The target is an HPr-rel-A system PqqD family protein from Sphingomonadales.

Target sequence: MIQKYRAAPKDDLIWHDLDSMTLIFHRPSGITHMLADPVPAIIEVMEDAPLSAAEIASRLTASFDVEAGADSENIVLARMEELLALGLVSRVSG

Starting nanobody, numbered sequentially along the chain: DVQLVESGGGLVQPGGSLRLSCAASESIFRYTSMAWYRQGPGEQRELVAVISFYGRTTYADSVKGRFTISRDNAKNMVYLLMSNLRPEDTAVYYCNRRNKDPWGQGTQVTVSS

Here is the predicted structure of the unmutated complex.
């Protein structure tokens, strides 16, 4: 069983880009999160789909004509713990 | 290594349009938001527009409705389409990965009255 994740619903997030960081307001919790790249990009590529870390990495690399690999998947896995702790992403198959 | 090259600036009449381009190395462009800044004579560099990795855009109030930022991730390009230009838009325009070294030389936009 491959672990899948889902981002908070798109309509629940309000985005505001600052000079060096992105603010995301999560409407249900009332919490504003201040996030650095690549974390906002991970949330963006997930949209409303339940995805594995490999599938997320694939979406991150698709527009650059490079294959997803261990490096990009490791970036996703490392940031997923942060996103889970913040409540911006949840586990699906568990 | 060479990181950012802005182009497309020039002299234009008020009400005119210009399209700026920015070529960035893949290492700058990867997984990040990109932005346009501008700096007028004697002014601090100010944020003009941001485009996220997946295309979400944010604009300074002074340019909202007149400027459009876009990006082409396959080509590592960022664009700024400027419409209905005003004399106060006169500045050197820079693209950047949100206020981080390195910076390009910029491209001059002059809107003459």
């Amino acid at each position: 069983m491959i672990q899948k994740y889902r981002a908070a619903p798109k309509d629940d997030l309000i985005w505001h880009d600052l000079d060096s960081m992105t603010l995301i307001f999560h409407r249900p919790s009332g919490i504003t999160h201040m996030l650095a790249d690549p974390v906002p990009a991970i949330i963006e590529v997930m949209e409303d789909a339940p995805l594995s870390a490999a599938e997320i990495a694939s979406r991150l690399t698709a527009s650059f004509d490079v294959e997803a690999g261990a490096d990009s998947e490791n970036i996703v896995l490392a940031r997923m713990e942060e996103l889970l702790a913040l409540g911006l992403v949840s586990r699906v198959s568990g | 290594d060479v990181q950012l090259v802005e182009s497309g600036g020039g002299l234009v009449q008020p009400g005119g349009s210009l399209r700026l381009s920015c070529a960035a190395s893949e290492s700058i462009f990867r997984y990040t938001s990109m932005a346009w800044y501008r700096q007028g004579p004697g002014e601090q560099r100010e944020l003009v527009a941001v485009i996220s990795f997946y295309g979400r855009t944010t604009y300074a109030d002074s340019v909202k409705g007149r400027f459009t930022i876009s990006r082409d991730n396959a080509k590592n390009m960022v664009y700024l389409l400027m419409s209905n230009l005003r004399p106060e838009d006169t500045a050197v325009y820079y693209c950047n990965r949100r206020n981080k070294d390195p910076w390009g030389q910029g491209t001059q936009v002059t809107v003459s009255s």

Binding was never measured, and every structure and outcome here is a computed prediction.

## Mutant 1

F29V, R30F, Y31W and R98T together are predicted to destabilize the complex relative to the starting design. No reliable pose emerges. Binder R98 had formed salt bridges with target D17 and D37, which threonine cannot replace, although the three CDR1 edits may also contribute.

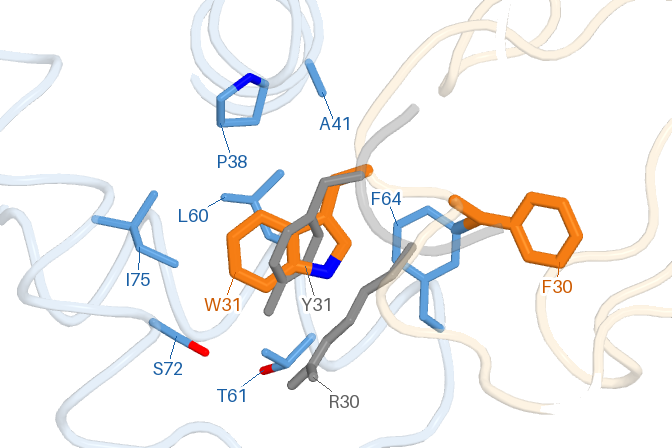
Y31W and R30F near target L60, F64 and I75, with old side chains gray, new ones orange and target residues blue. Dashes in these pictures mark polar contacts in a single prediction; the text follows the consensus of the predictions, so the two can differ.

## Mutant 2

Strong destabilization is predicted for T32Y with R56L, and the binder's placement becomes uncertain. Leucine cannot reproduce the salt bridges from binder R56 to target D17 and E44. Tyrosine may also crowd the site where binder T32 hydrogen-bonded to target D37.

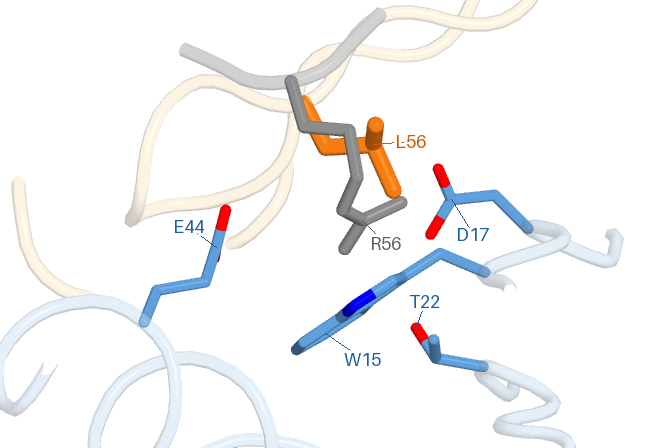
R56L, laid onto the earlier pose, near target W15, D17 and E44.

## Mutant 3

T32N and Y54L are predicted to stabilize the complex, and both enter the running best. Binder N32 rests against target D37 without threonine's hydrogen bond. Binder L54 retains the packing on target E44 and V45 and adds a backbone hydrogen bond to E44, perhaps because a smaller side chain lets CDR2 settle closer.

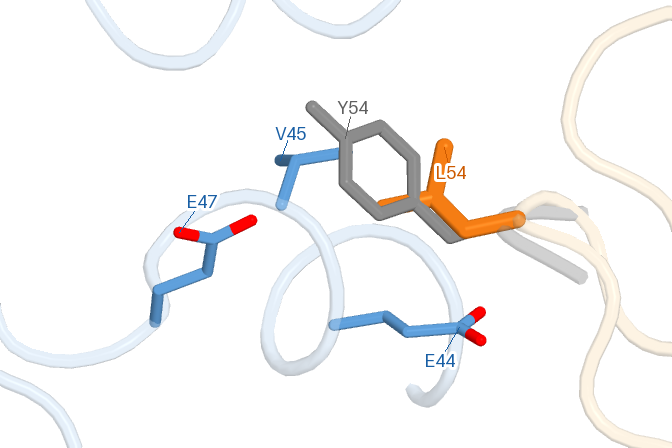
Y54L beside target E44, V45 and E47.

## Mutant 4

Adding E26Y and S33T brings further predicted stabilization, so both are kept. Tyrosine packs on the target's hydrophobic F64 and V66, which glutamate only grazed. Binder T33 keeps the backbone hydrogen bond to target D37 and adds a second bond, while binder F53 gains a backbone bond to target E44. Either edit could supply the benefit.

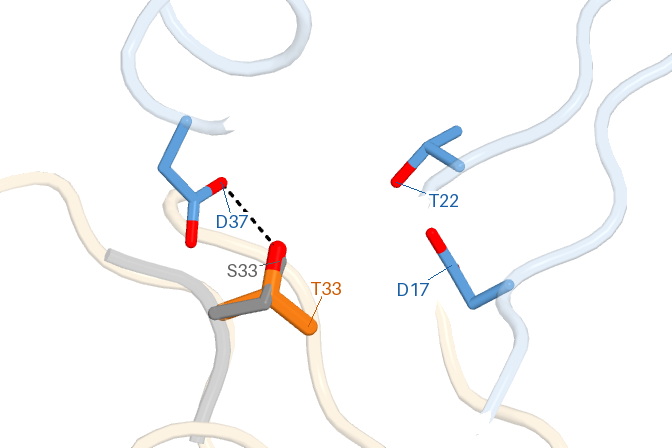
S33T near target D17, T22 and D37.

## Mutant 5

With L54A and K100L, the complex is predicted to be less stable than the running best. Alanine no longer reaches target V45, and binder F53 loses its backbone bond to target E44. Binder position 100 has no consistent contact before or after, so the CDR2 losses seem the likelier cause, despite new framework bonds to target S63.

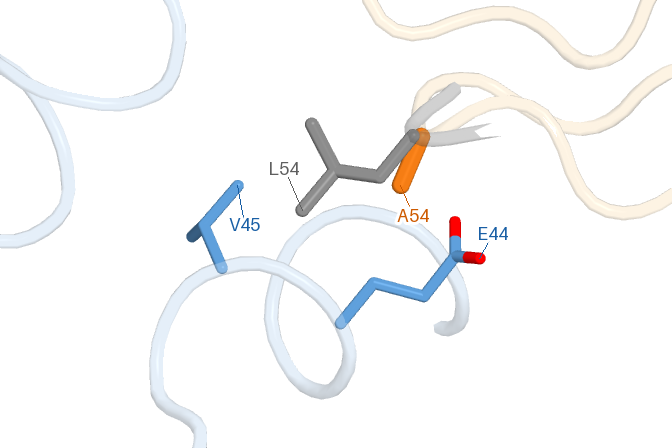
L54A beside target E44 and V45.

## Mutant 6

R30I and R98N are predicted to destabilize the complex greatly, leaving no dependable pose. Binder R30 was marginal here, whereas R98 paired with target D17 and D37 and hydrogen-bonded to target L18, M21 and T22. A short, neutral asparagine probably cannot span that network.

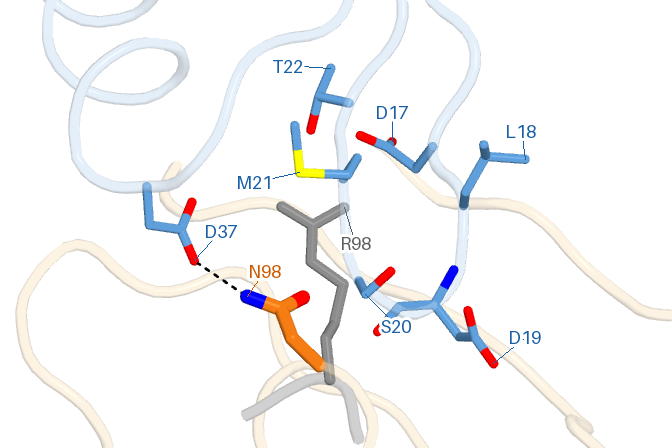
R98N among target D17 through T22 and D37.

## Mutant 7

For Y26H with T58K, the prediction is a large loss of stability. Histidine holds on to target F64 but not V66. Binder position 58 trades a faint contact with target D17 for packing and a hydrogen bond on target H16, which apparently does not compensate and may carry its own cost.

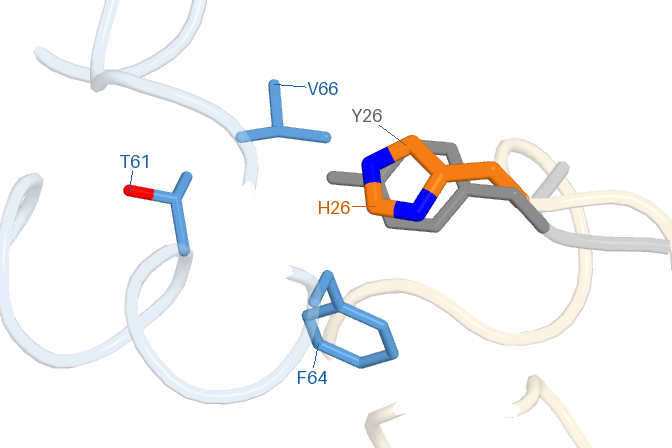
Y26H near target T61, F64 and V66.

## Mutant 8

Combining Y26E, R30A, Y31F and N99G is predicted to destabilize the complex sharply. Binder position 26 loses target F64, glycine gives up a hydrogen bond to target D19, and binder L54 leaves target V45. Binder F31 keeps target P38 and adds L60, but the hydrophobic packing lost elsewhere may outweigh this.

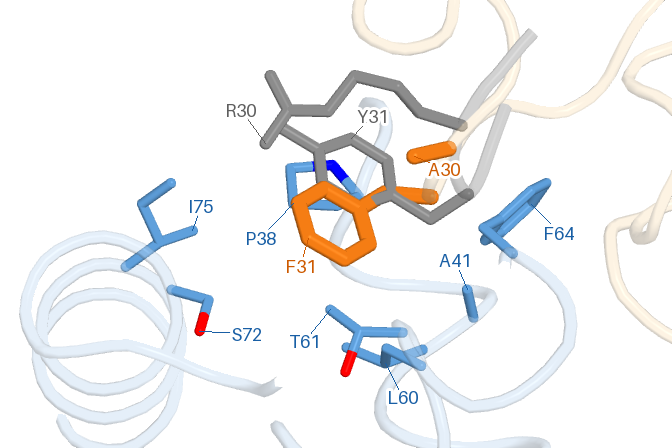
Y31F and R30A near target P38, L60, F64 and I75.

## Mutant 9

S52Y and G55L are strongly destabilizing in the prediction. Serine's hydrogen bond to target E44 gives way to broad tyrosine packing and bonds to target D17 and T22, while binder position 55 stays peripheral. Binder Y37 and R98 both lose contacts with target D19, suggesting that the ring fits only by disturbing the surrounding interface.

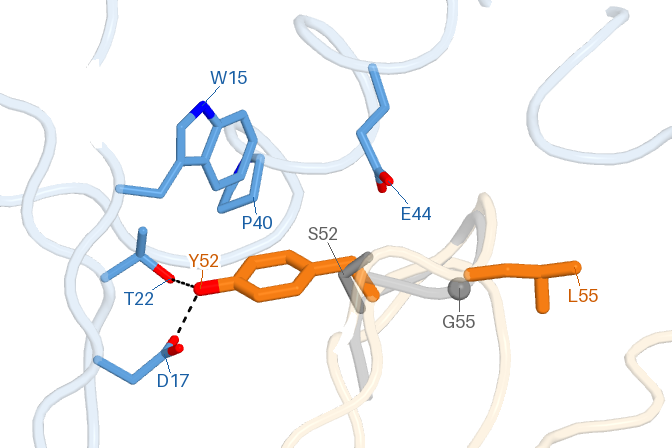
S52Y and G55L near target W15, D17, T22 and E44.

## Mutant 10

F29L, V50F, L54A and N99G are predicted to stabilize the complex, and all four join the running best. Binder L29 still meets target F64, and binder F50 extends the packing from target D17 to L18. The binder's framework residues N73 and A74 gain hydrogen bonds to target S63.

There are losses too: alanine drops target V45, glycine drops target D19, and binder T33 loses its extra bond to target D37. L54A and N99G each appeared in an unfavorable mutant earlier, so they may be tolerated here without being helpful.

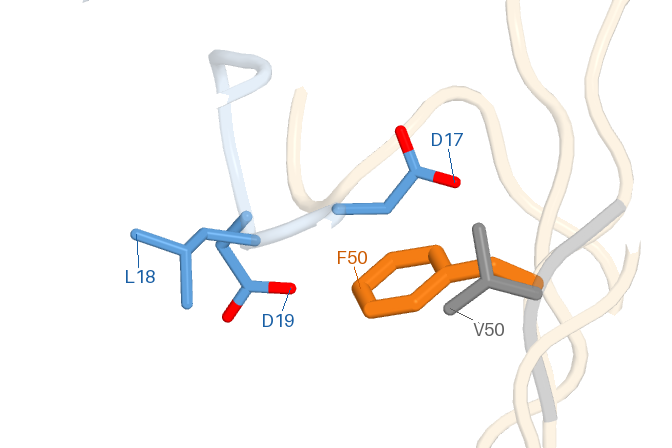
V50F beside target D17, L18 and D19.

## Mutant 11

A large predicted destabilization follows Y31F, T33Y, S52I and F53L. The pose is too uncertain to read new contacts. Binder F53 had covered target A41, V45, L60 and F64, a hydrophobic patch that leucine may fill less well. Bulkier residues at binder positions 33 and 52 could also crowd target D37 and E44.

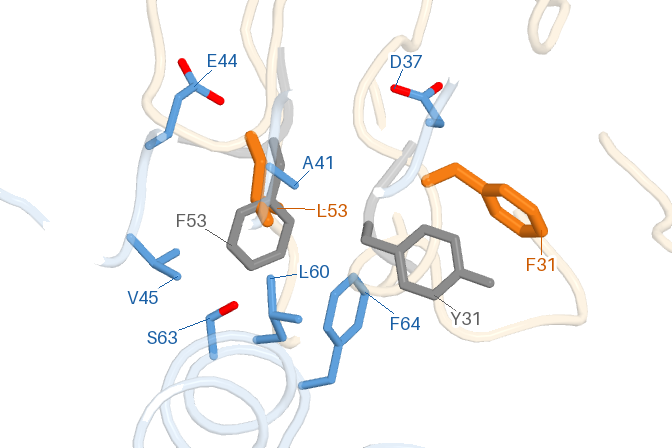
F53L and Y31F, laid onto the earlier pose, near target D37, A41, V45, L60 and F64.

## Mutant 12

L29F, Y31F, N32T and F50V are predicted to make the complex far less stable. Binder position 29 loses target F64, position 31 leaves target D37, P38 and I75, and position 50 only brushes target D17. Threonine regains its hydrogen bond to target D37, but the running best's salt bridge from binder R30 to target D71 disappears.

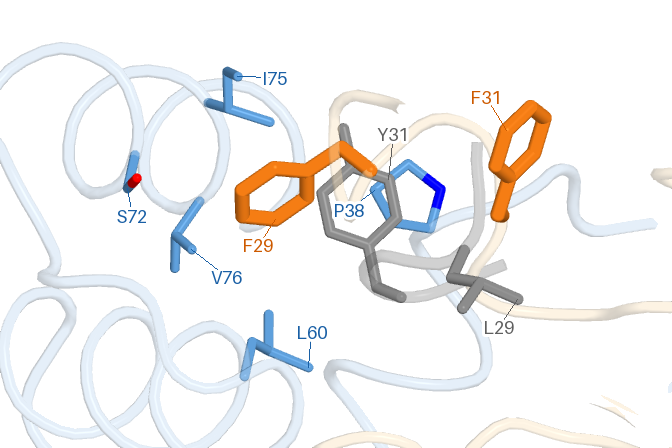
Y31F and L29F near target P38, L60 and I75, with the old binder laid onto the new pose.

## Mutant 13

Pairing L29F with R30A is predicted to destabilize the complex severely. Phenylalanine packs on target F64 as leucine did, but alanine cannot form the salt bridge to target D71. That charge pair is a plausible explanation, though binder N73 also loses its hydrogen bond to target S63.

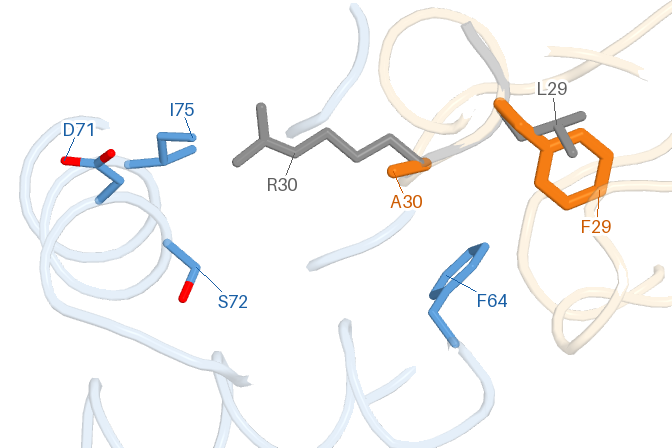
R30A and L29F near target F64, D71 and I75.

## Mutant 14

Predicted stability falls steeply with Y26E and S52T, and no clear binding mode remains. Glutamate puts a charge where tyrosine lay on target F64 and V66. Threonine retains a hydroxyl for target E44, but its extra methyl may fit poorly.

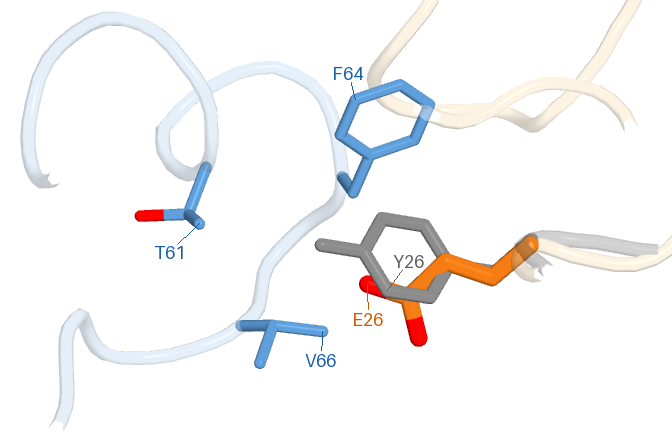
Y26E near target T61, F64 and V66.

## Mutant 15

F50V and K100Q are predicted to destabilize the complex. Valine touches target D17 but falls short of L18. Glutamine loses lysine's packing on target S20, and binder R98 loses its backbone bond there. A looser hold on this stretch seems to outweigh new contacts from binder Y31 to target L60 and S72.

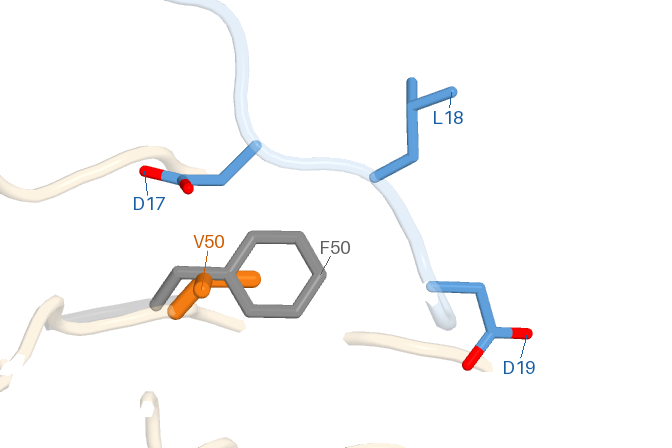
F50V beside target D17, L18 and D19.

## Mutant 16

The prediction for R30F with F53Y is a much less stable complex. The salt bridge to target D71 is gone, and binder Y53 keeps only target V45, losing A41, L60 and F64. Its hydroxyl is probably hard to bury in that nonpolar patch.

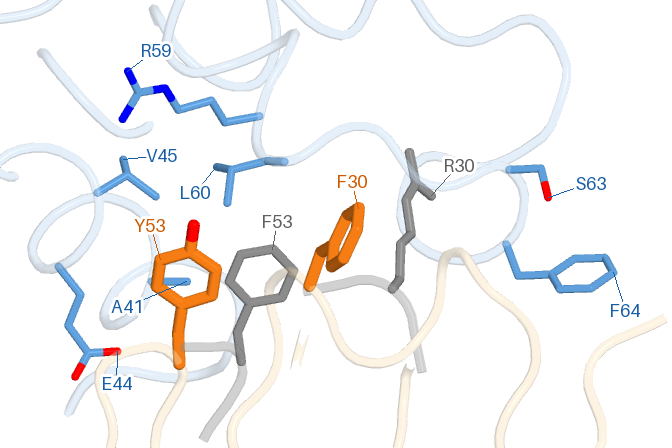
F53Y and R30F near target A41, V45, L60 and F64.

## Mutant 17

F50Y and A54H lower the predicted stability of the complex. Both retain their packing and add hydrogen bonds, tyrosine to target D19 and histidine to target E47. These local contacts do not explain the result, but the lost salt bridge between binder R30 and target D71 might.

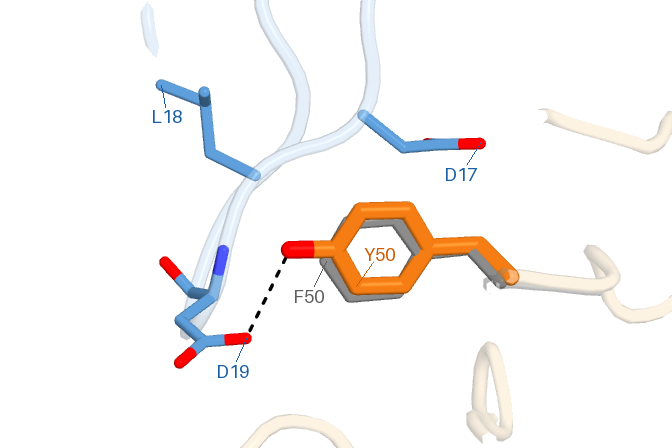
F50Y beside target D17, L18 and D19.

## Mutant 18

Y26L and S52L are predicted to destabilize the complex heavily, with no trustworthy pose. Leucine at binder position 26 may cover target F64 and V66 less well than a ring. At position 52 it adds bulk and removes the hydroxyl that bonded to target E44.

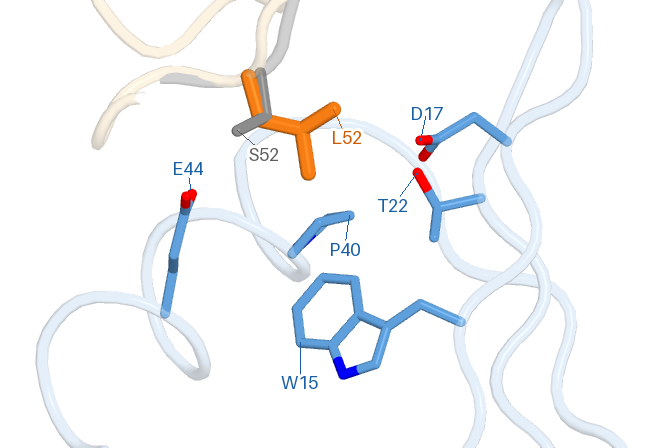
S52L near target W15, D17, P40 and E44.

## What the predictions favor

Mutant 10 is the overall best, predicted to form a far more stable complex than the starting design. It carries E26Y, F29L, T32N, S33T, V50F, Y54A and N99G.

Final sequence: DVQLVESGGGLVQPGGSLRLSCAASYSILRYNTMAWYRQGPGEQRELVAFISFAGRTTYADSVKGRFTISRDNAKNMVYLLMSNLRPEDTAVYYCNRRGKDPWGQGTQVTVSS

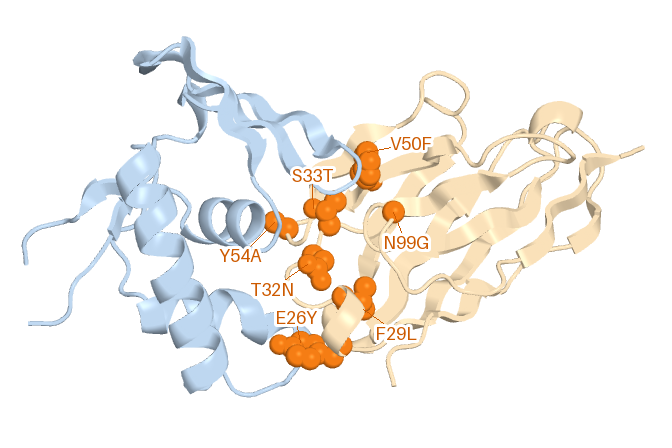
The final complex, with the target pale blue, the binder pale orange and side chains that differ from the start as orange spheres.

Because every mutant combines edits, preferences at single positions are inferences. The predictions favor arginines facing the target's acidic residues: binder R98 against D17 and D37, binder R56 against D17 and E44, and binder R30 against D71. They also favor well-placed rings, with binder Y26 on target F64 and V66, binder Y31 on target P38 and I75, and binder F50 on target D17 and L18. The target patch of A41, V45, L60 and F64 suits the nonpolar ring of binder F53.

Small polar residues are favored at binder positions 33 and 52, where they hydrogen-bond to target D37 and E44, while positions 54 and 99 can tolerate alanine and glycine. The predictions argue against removing the arginines, enlarging binder S52, replacing binder Y26 or F53, or gaining hydrogen bonds at the expense of existing packing and salt bridges.